The starting design was a 64-residue minibinder against the protein inscuteable homolog of Megalobrama amblycephala. All structures and binding effects described here were computed rather than measured.

Target sequence: MACEILLQLNAVHILLQACRDRQRVDTPYSKDQVVTILANLSVLEQCTADVLEEKGIEQLLVLLNEKPSSSSPSEGAACERVQQKAAVTLARLSRDPLVAQTAIQLRAVPRLIELCRSPAERNNSDSVLVACLAALRRLEAECPDSIGPADHQQLIKPRLVDSFLLCSNMEESFV

Starting binder: MEELINMFNLLLPLVKKLFGPNSPKVKKVEEKFSSLKAEKGTPTEEEMKELFKELFKLIQESSN

Co-folded model of the target and the binder:
């Protein structure tokens, strides 16, 4: 379909190469455009191989650090979208064990934990928080020892409860 | 189709940033898209694929 066409045209390779060039993709708005397309493409399994080939996991982790350089509300909103979409894309791609292993080797877990614990690092965004928690759960599922006991107790255990509330349609009294 | 058009409209501003809004190459792609919309309202899938080929070619050229 639409995503298959873009993958056949080498969209992942082209967009990641552009995103690494700081003179070409250098604003949160242009980064949002790139990561939005990548997030859509990440639904397809073929995207995974292309992302790994172009060091895309490294680039996603860079995008997780996107911060506004001004007090502009539009810039802040763009940075939030970049962070959220990067975390969502990483979570989707981490269904592949090689992606998860690569992300862990690149220290994705400490970065995601920092975003969860530090609202200032995620522009006070709950949507970024949810996406980072989803990425952490996926990484733990693929690599069980990737998250230490203290962090598991503080971030994964409560999130398991939140997952039940979201999935079970239910059980407000769960907690 | 709607998804292709949405992605094209998302990608076009990026290409305009890379070459400037007055670039003849960018204007040519933009005018082709506008002409196809005016003619029938919605470009075909094959027409959108050709437009994306041109955009990606331009993105690659901006690195050179």
């Amino acid at each position: 379909m639409a995503c298959e066409i873009l993958l056949q045209l080498n969209a992942v390779h082209i967009l990641l190469q552009a995103c690494r060039d700081r003179q070409r993709v250098d604003t949160p708005y242009s980064k949002d455009q790139v990561v939005t397309i990548l997030a859509n493409l990440s639904v397809l399994e073929q995207c995974t191989a292309d992302v790994l080939e172009e060091k895309g996991i490294e680039q996603l982790l860079v995008l997780l650090n996107e911060k506004p350089s001004s007090s502009s509300p539009s810039e802040g909103a763009a940075c939030e979208r970049v962070q959220q979409k990067a975390a969502v894309t990483l979570a989707r791609l981490s269904r592949d064990p090689l992606v998860a292993q690569t992300a862990i080797q690149l220290r994705a877990v400490p970065r995601l934990i920092e975003l969860c614990r530090s609202p200032a690092e995620r522009n006070n965004s709950d949507s970024v928080l949810v996406a980072c928690l989803a990425a952490l759960r996926r990484l733990e599922a693929e690599c069980p020892d990737s998250i230490g006991p203290a962090d598991h107790q503080q971030l994964i255990k409560p999130r398991l409860v939140d997952s039940f509330l979201l999935c079970s349609n239910m059980e407000e009294s769960f907690v | 189709m709607e998804e292709l058009i949405n992605m094209f409209n998302l990608l076009l501003p990026l290409v305009k940033k890379l070459f400037g809004p007055n670039s003849p190459k960018v204007k040519k792609v933009e005018e082709k898209f506008s002409s196809l919309k005016a003619e029938k309202g919605t470009p075909t899938e094959e027409e959108m694929k050709e437009l994306f080929k041109e955009l990606f070619k331009l993105i690659q050229e901006s690195s050179n």

The binder lay with its first and third helices against a largely helical surface. Helix 1 ran from E3, beside target A2, through M7, L10 and L11, around target L6 and I37, to K17 and L18 at the target's R24 loop. From helix 3, K49, F52, F56 and I59 covered a nonpolar strip formed by target I5, L6, L9, A11 and I14. This design was the first reference, meaning the best design so far, from which each mutant was made.

## Mutant 1: K49E and F56W

Binder K49 lay against target I5 and L9, and F56 against L6, L9, A11 and I14. Predicted affinity for the K49E/F56W mutant fell sharply. No reliable bound structure emerged. Tryptophan may have been too bulky for the patch, although the charge reversal could also have contributed.

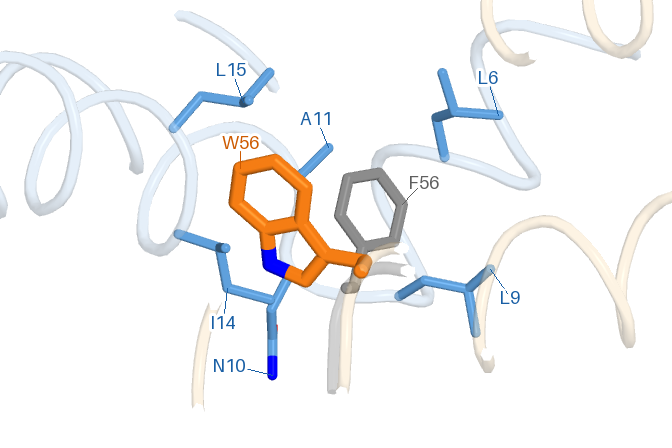
F56W overlaid on the reference pose near target L6, L9, A11 and I14, with the old side chain gray, the new one orange and target residues blue. These views use one predicted model apiece and draw its polar contacts as dashes; a bond that most other predictions lack is treated as absent in the text.

## Mutant 2: L11H and K49F

Binder L11 touched target I37, while K49 rested on I5 and L9. With L11H and K49F installed, the design was predicted to be a far inferior binder. It could not be placed with confidence. A polar histidine facing isoleucine is one plausible cause, and a rigid ring replacing flexible lysine is another.

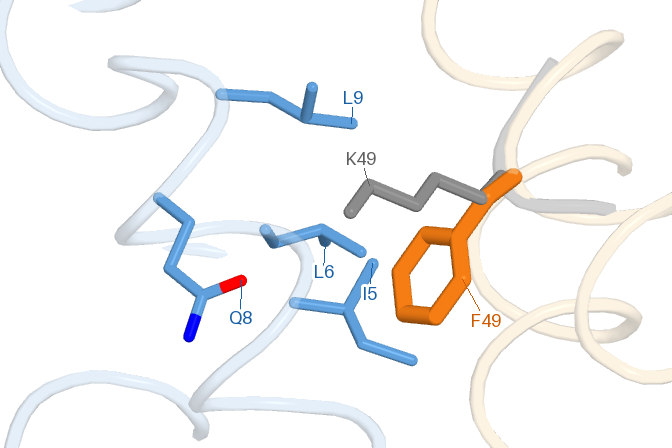
K49F overlaid on the reference pose, with target I5, L6, Q8 and L9.

## Mutant 3: L11I and K49V

The same positions, facing target I37 and the I5/L9 pair, received beta-branched side chains. Grafting L11I and K49V onto the reference loosened its modelled grip. I11 reached target L6 as well as I37, but V49 only grazed I5 and L9, and binder K17 lost its hydrogen bond to the target R24 backbone. Valine was probably too short to replace lysine's hydrocarbon stem.

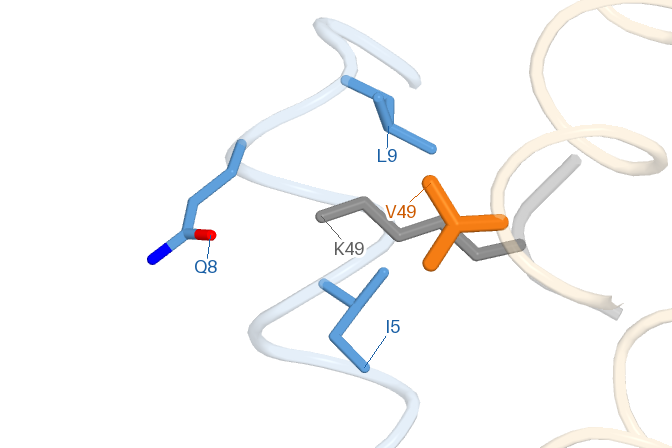
K49V beside target I5, Q8 and L9.

## Mutant 4: E45V and F56L

In helix 3, E45 leaned on target I5, and F56 sat among L6, L9, A11 and I14. Relative to the reference, E45V with F56L was predicted to favor complex formation, and this mutant became the new reference.

L56 kept target L9, A11 and I14, while V45 hardly reached I5. In helix 1, E3 gained target M1, M7 traded N40 for A2, and L11 gained L6, although K17 lost its bonds to target R24 and D26. The smaller leucine may have let both helices settle more snugly, but neither substitution was tested alone.

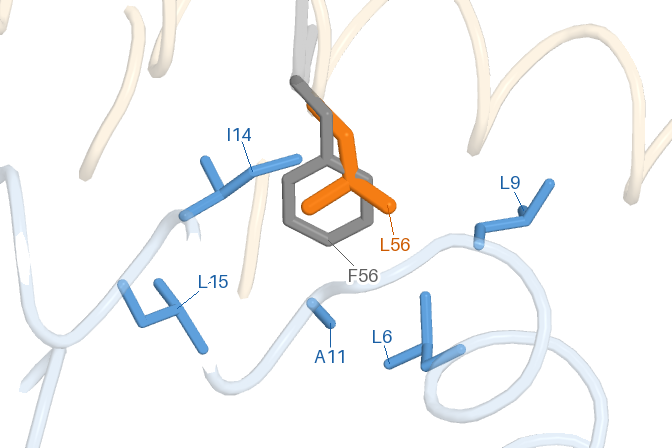
F56L among target L6, L9, A11, I14 and L15.

## Mutant 5: L10R and L18A

Binder L10 contacted target T36 and V175, and L18 lay along R24. The L10R/L18A mutant was expected to bind worse than the reference. R10 hydrogen-bonded to target Q33 and the V175 backbone, whereas A18 nearly lost R24. The added polar bonds, which compete with water, apparently did not repay the loss of two leucines.

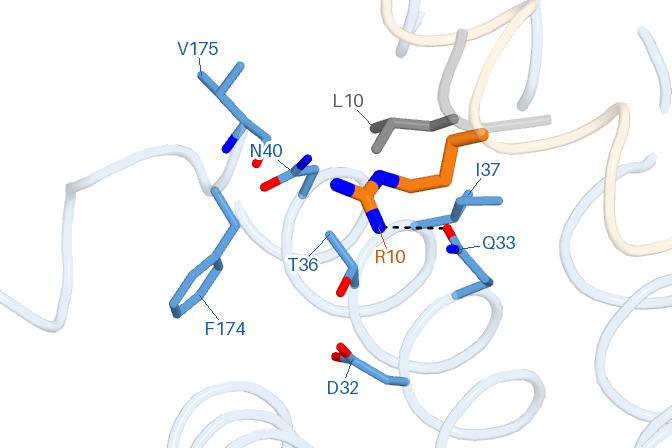
L10R near target Q33, T36, I37 and V175.

## Mutant 6: L11Y and L14V

Binder L11 bridged target L6 and I37, and L14 met Q33 and V34. Following L11Y and L14V, the modelled complex was much less stable. No dependable pose was available to explain this. Burial of the tyrosine hydroxyl and the shorter reach of valine were both possible costs.

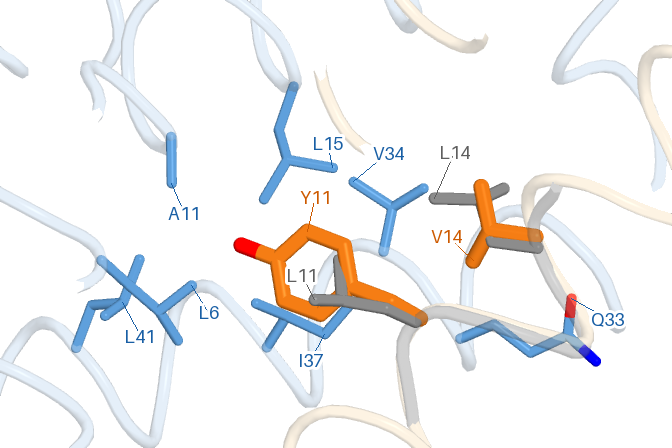
L11Y and L14V with target L6, Q33, V34 and I37.

## Mutant 7: E3A and I59L

Binder E3 touched target M1 and A2, and I59 touched I14. Predicted affinity for the E3A/I59L mutant dropped steeply. L59 kept target I14 and added A18, but A3 scarcely met A2, and binder M7, L11 and F52 lost target A2, L6 and I5, respectively. This suggested a weakened hold on the target's first helix.

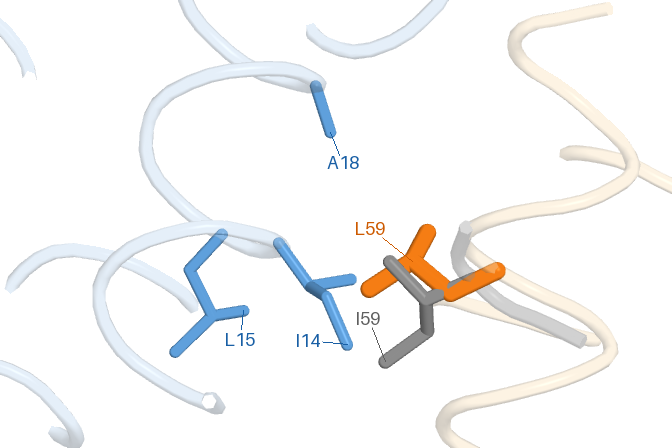
I59L beside target I14, L15 and A18.

## Mutant 8: E3Y and F52M

Binder E3 adjoined target M1 and A2, while F52 covered I5 and L6. With E3Y and F52M installed, the design was computed to be a much poorer binder. Y3 only brushed target A2, and M52 retained L6 but not I5. A new hydrogen bond from binder S62 to target R24 seemingly could not offset these losses.

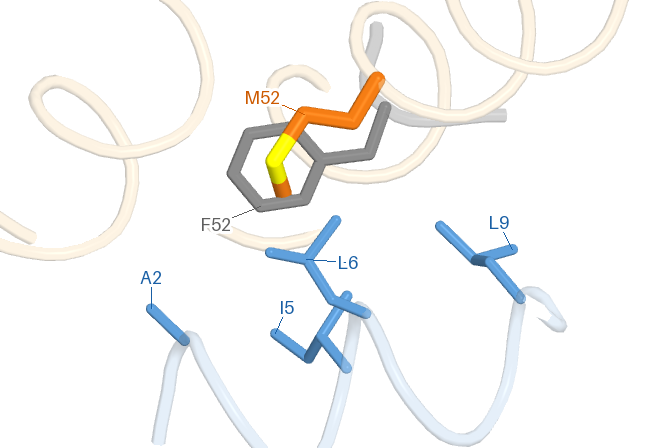
F52M near target A2, I5, L6 and L9.

## Mutant 9: L18I and S63N

Binder L18 rested on target R24, and S63 hydrogen-bonded to the A18 backbone. Grafting L18I and S63N onto the reference left its predicted grip about the same, and neither was kept. I18 added target V25, and N63 bonded to the backbones of both I14 and A18. Lying at the rim of the interface, these extra contacts may have been worth little.

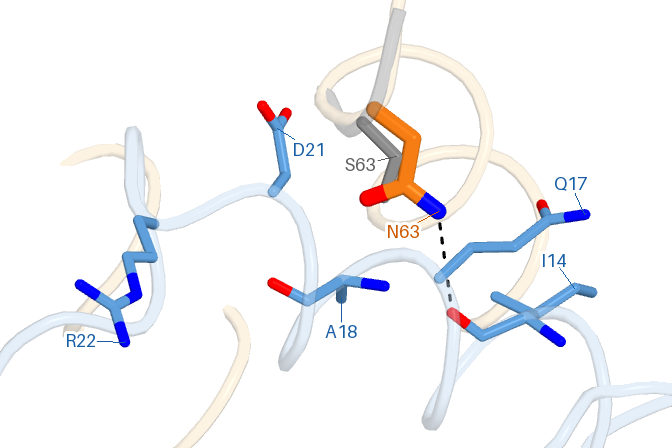
S63N beside target I14, Q17 and A18.

## Mutant 10: S62E and N64D

Binder S62 made glancing contact with target R24, and the terminal N64 had no steady partner. In the prediction, S62E with N64D seemed to leave complex formation unaffected, so the reference stood. Neither acid formed a salt bridge with target R24, suggesting that nearby opposite charge was not enough.

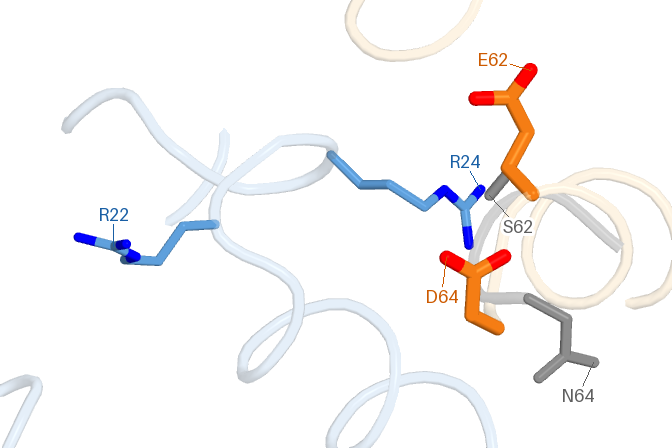
S62E and N64D with target R22 and R24.

## Mutant 11: M7V and F52H

Binder M7 and F52 converged on target L6, also touching A2 and I5, respectively. The M7V/F52H mutant was predicted to bind far worse than the reference. Its placement on the target was unresolved. Shortening one side chain and making the other polar probably undermined the hydrophobic cover over target L6.

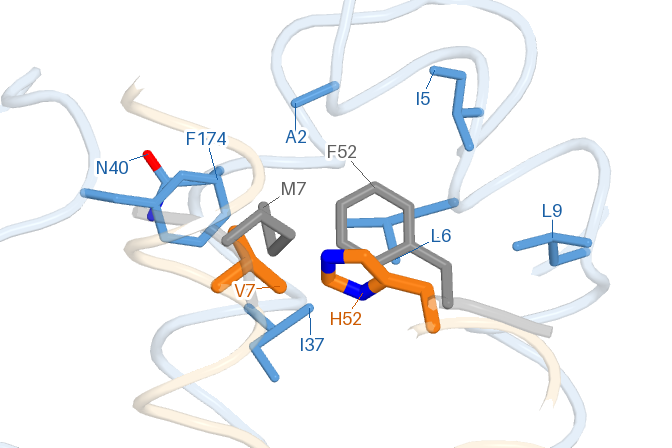
M7V and F52H with target A2, I5, L6 and L9.

## Mutant 12: L14Y and L18Y

Binder L14 sat against target Q33 and V34, and L18 against R24. Following L14Y and L18Y, the computed complex was markedly less stable. Y18 stayed on target R24, but Y14 moved to S30, and binder E3, M7 and L11 lost target M1, A2 and L6. The larger rings may have displaced helix 1.

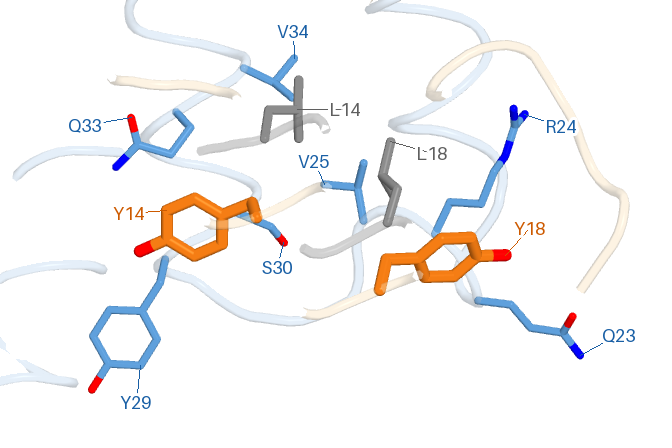
L14Y and L18Y near target R24, S30, Q33 and V34.

## Mutant 13: E3R and S62A

Binder E3 contacted target M1 and A2, while S62 skimmed R24. Predicted affinity for the E3R/S62A mutant went down. A62 rested on target R24 and formed a backbone hydrogen bond with it, but R3 kept only a faint contact with A2. Arginine was probably ill suited to the start of a target helix, where exposed backbone NH groups favor negative charge.

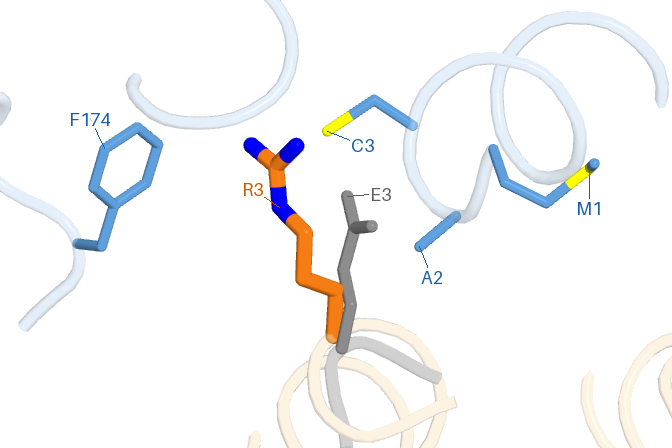
E3R beside target M1, A2 and C3.

## Mutant 14: P13T and N22D

Binder P13, within helix 1, scarcely reached target Q33, and loop residue N22 had no lasting contact. P13T with N22D was predicted to favor complex formation, and the mutant became the reference, retaining E45V and F56L.

T13 now lay against target Q33, binder L10 gained a backbone hydrogen bond to that residue, and L18 added target V25, though L11 lost I37. Proline interrupts helical hydrogen bonding, so its removal may have seated the helix better. An indirect contribution from D22 could not be excluded.

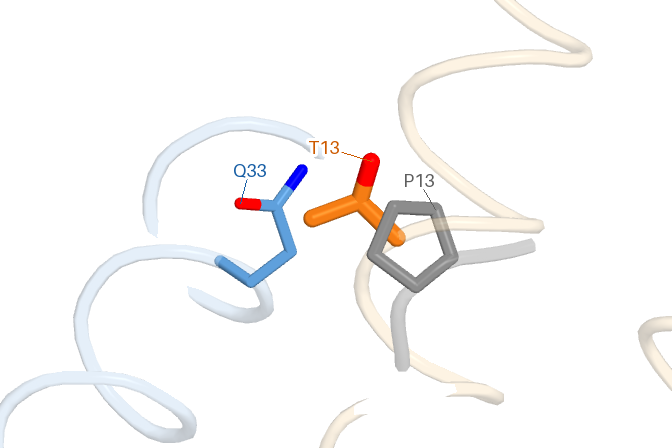
P13T beside target Q33.

## Mutant 15: L18I and K49R

Binder L18 now touched target R24 and V25, and K49 still spanned I5 and L9. The L18I/K49R mutant was expected to bind about as well as the reference and was not retained. R49 kept both contacts and hydrogen-bonded to target Q8, while I18 lost V25. Arginine's long stem apparently served as lysine's had.

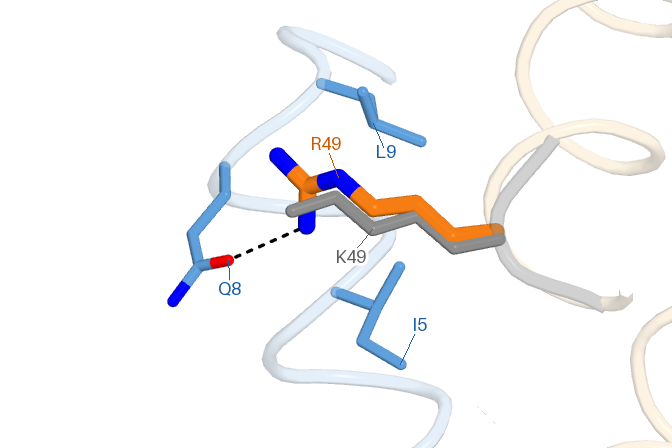
K49R with target I5, Q8 and L9.

## Mutant 16: L18I and Q60A

Binder L18 lay on target R24 and V25, and Q60 on I14. Following L18I and Q60A, the modelled complex was about equally stable, and the reference was unchanged. Both new residues kept the same partners, suggesting that the glutamine amide had added little.

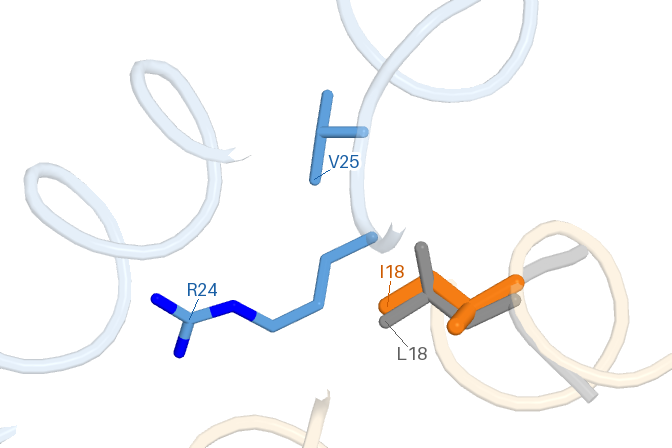
L18I beside target R24 and V25.

## Mutant 17: L10M and L18Y

Binder L10 covered target T36 and I37, with a backbone hydrogen bond to Q33, and L18 met R24 and V25. Predicted affinity for the L10M/L18Y mutant decreased. M10 lost target T36, while Y18 exchanged V25 for Q23 and bonded to the R24 backbone. As in mutant 5, new hydrogen bonding seemed a poor trade for the fit of leucine.

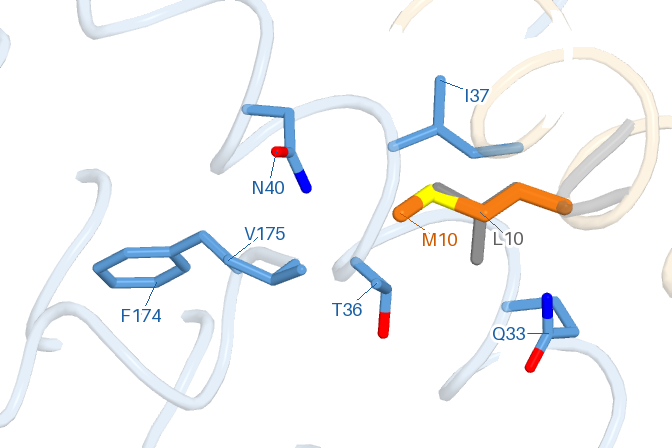
L10M near target Q33, T36 and I37.

## Mutant 18: E3D and L11F

In this reference, binder E3 hydrogen-bonded to the backbones of target M1 and A2, and L11 touched L6. With E3D and L11F installed, the design was predicted to be a roughly equivalent binder and was not adopted. D3 kept the bond to target A2, and F11 reached L6, L15 and I37, although binder F52 lost target I5. Since a ring could fit at position 11, the earlier histidine and tyrosine mutants may have suffered from polarity or from their accompanying substitutions.

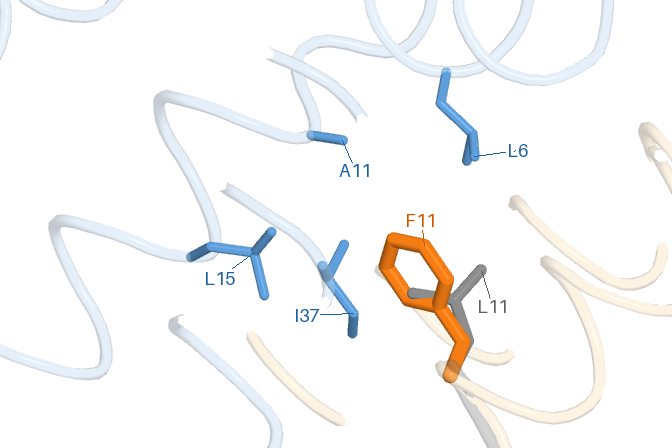
L11F among target L6, A11, L15 and I37.

## Mutant 19: M7Y and L14N

Binder M7 contacted target A2 and L6, and L14 contacted Q33, V34 and I37. Grafting M7Y and L14N onto the reference greatly loosened its predicted grip. Y7 left target L6 for C3, N14 hydrogen-bonded to Q33 but gave up V34, and binder L10 lost its Q33 bond and I37 contact. Reduced hydrophobic burial along helix 1 was the likely cause.

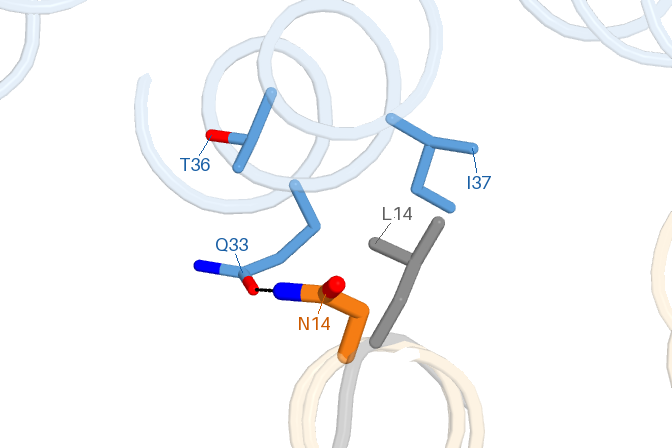
L14N with target Q33, T36 and I37, the reference binder overlaid on the mutant's pose.

## The final design and the target's preferences

Mutant 14 was the best design overall, carrying P13T, N22D, E45V and F56L. It was predicted to bind far better than the starting design, and its interface was modelled with confidence.

Final binder: MEELINMFNLLLTLVKKLFGPDSPKVKKVEEKFSSLKAEKGTPTVEEMKELFKELLKLIQESSN

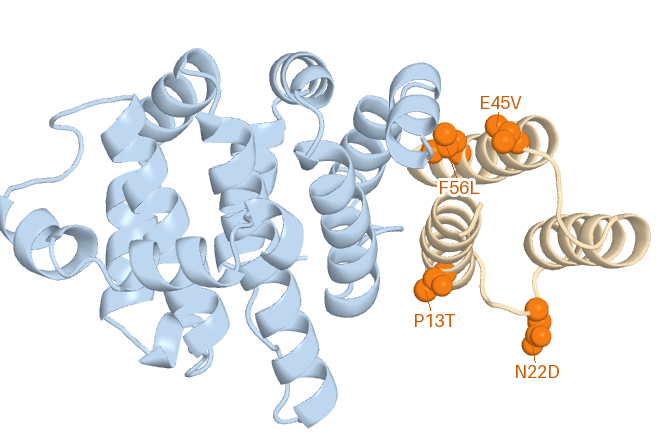
The final complex, with the target pale blue, the binder pale orange and the side chains changed from the start as orange spheres.

Because substitutions came in pairs, preferences at single positions remained inferences. The predictions favored a hydrophobic binder face, with M7, L11 and F52 around target L6, leucines 10 and 14 against the target's Q33–I37 segment, and L56 and I59 over target I14. Position 11 also accepted phenylalanine. Around this core, they favored an acid at position 3 to cap the target's first helix, threonine over proline at 13, leucine or isoleucine at 18 beside target R24, and long-stemmed lysine or arginine at 49 across target I5 and L9.

The changes tried at binder positions 60, 63 and 64 made little predicted difference. The predictions argued against removing the acid at 3, placing polar groups at 7, 10, 11, 14 or 52, shortening 7, 14, 18 or 49, and putting bulky rings at 14, 18 or 56. Throughout, they favored preserving nonpolar fit over exchanging it for extra hydrogen bonds.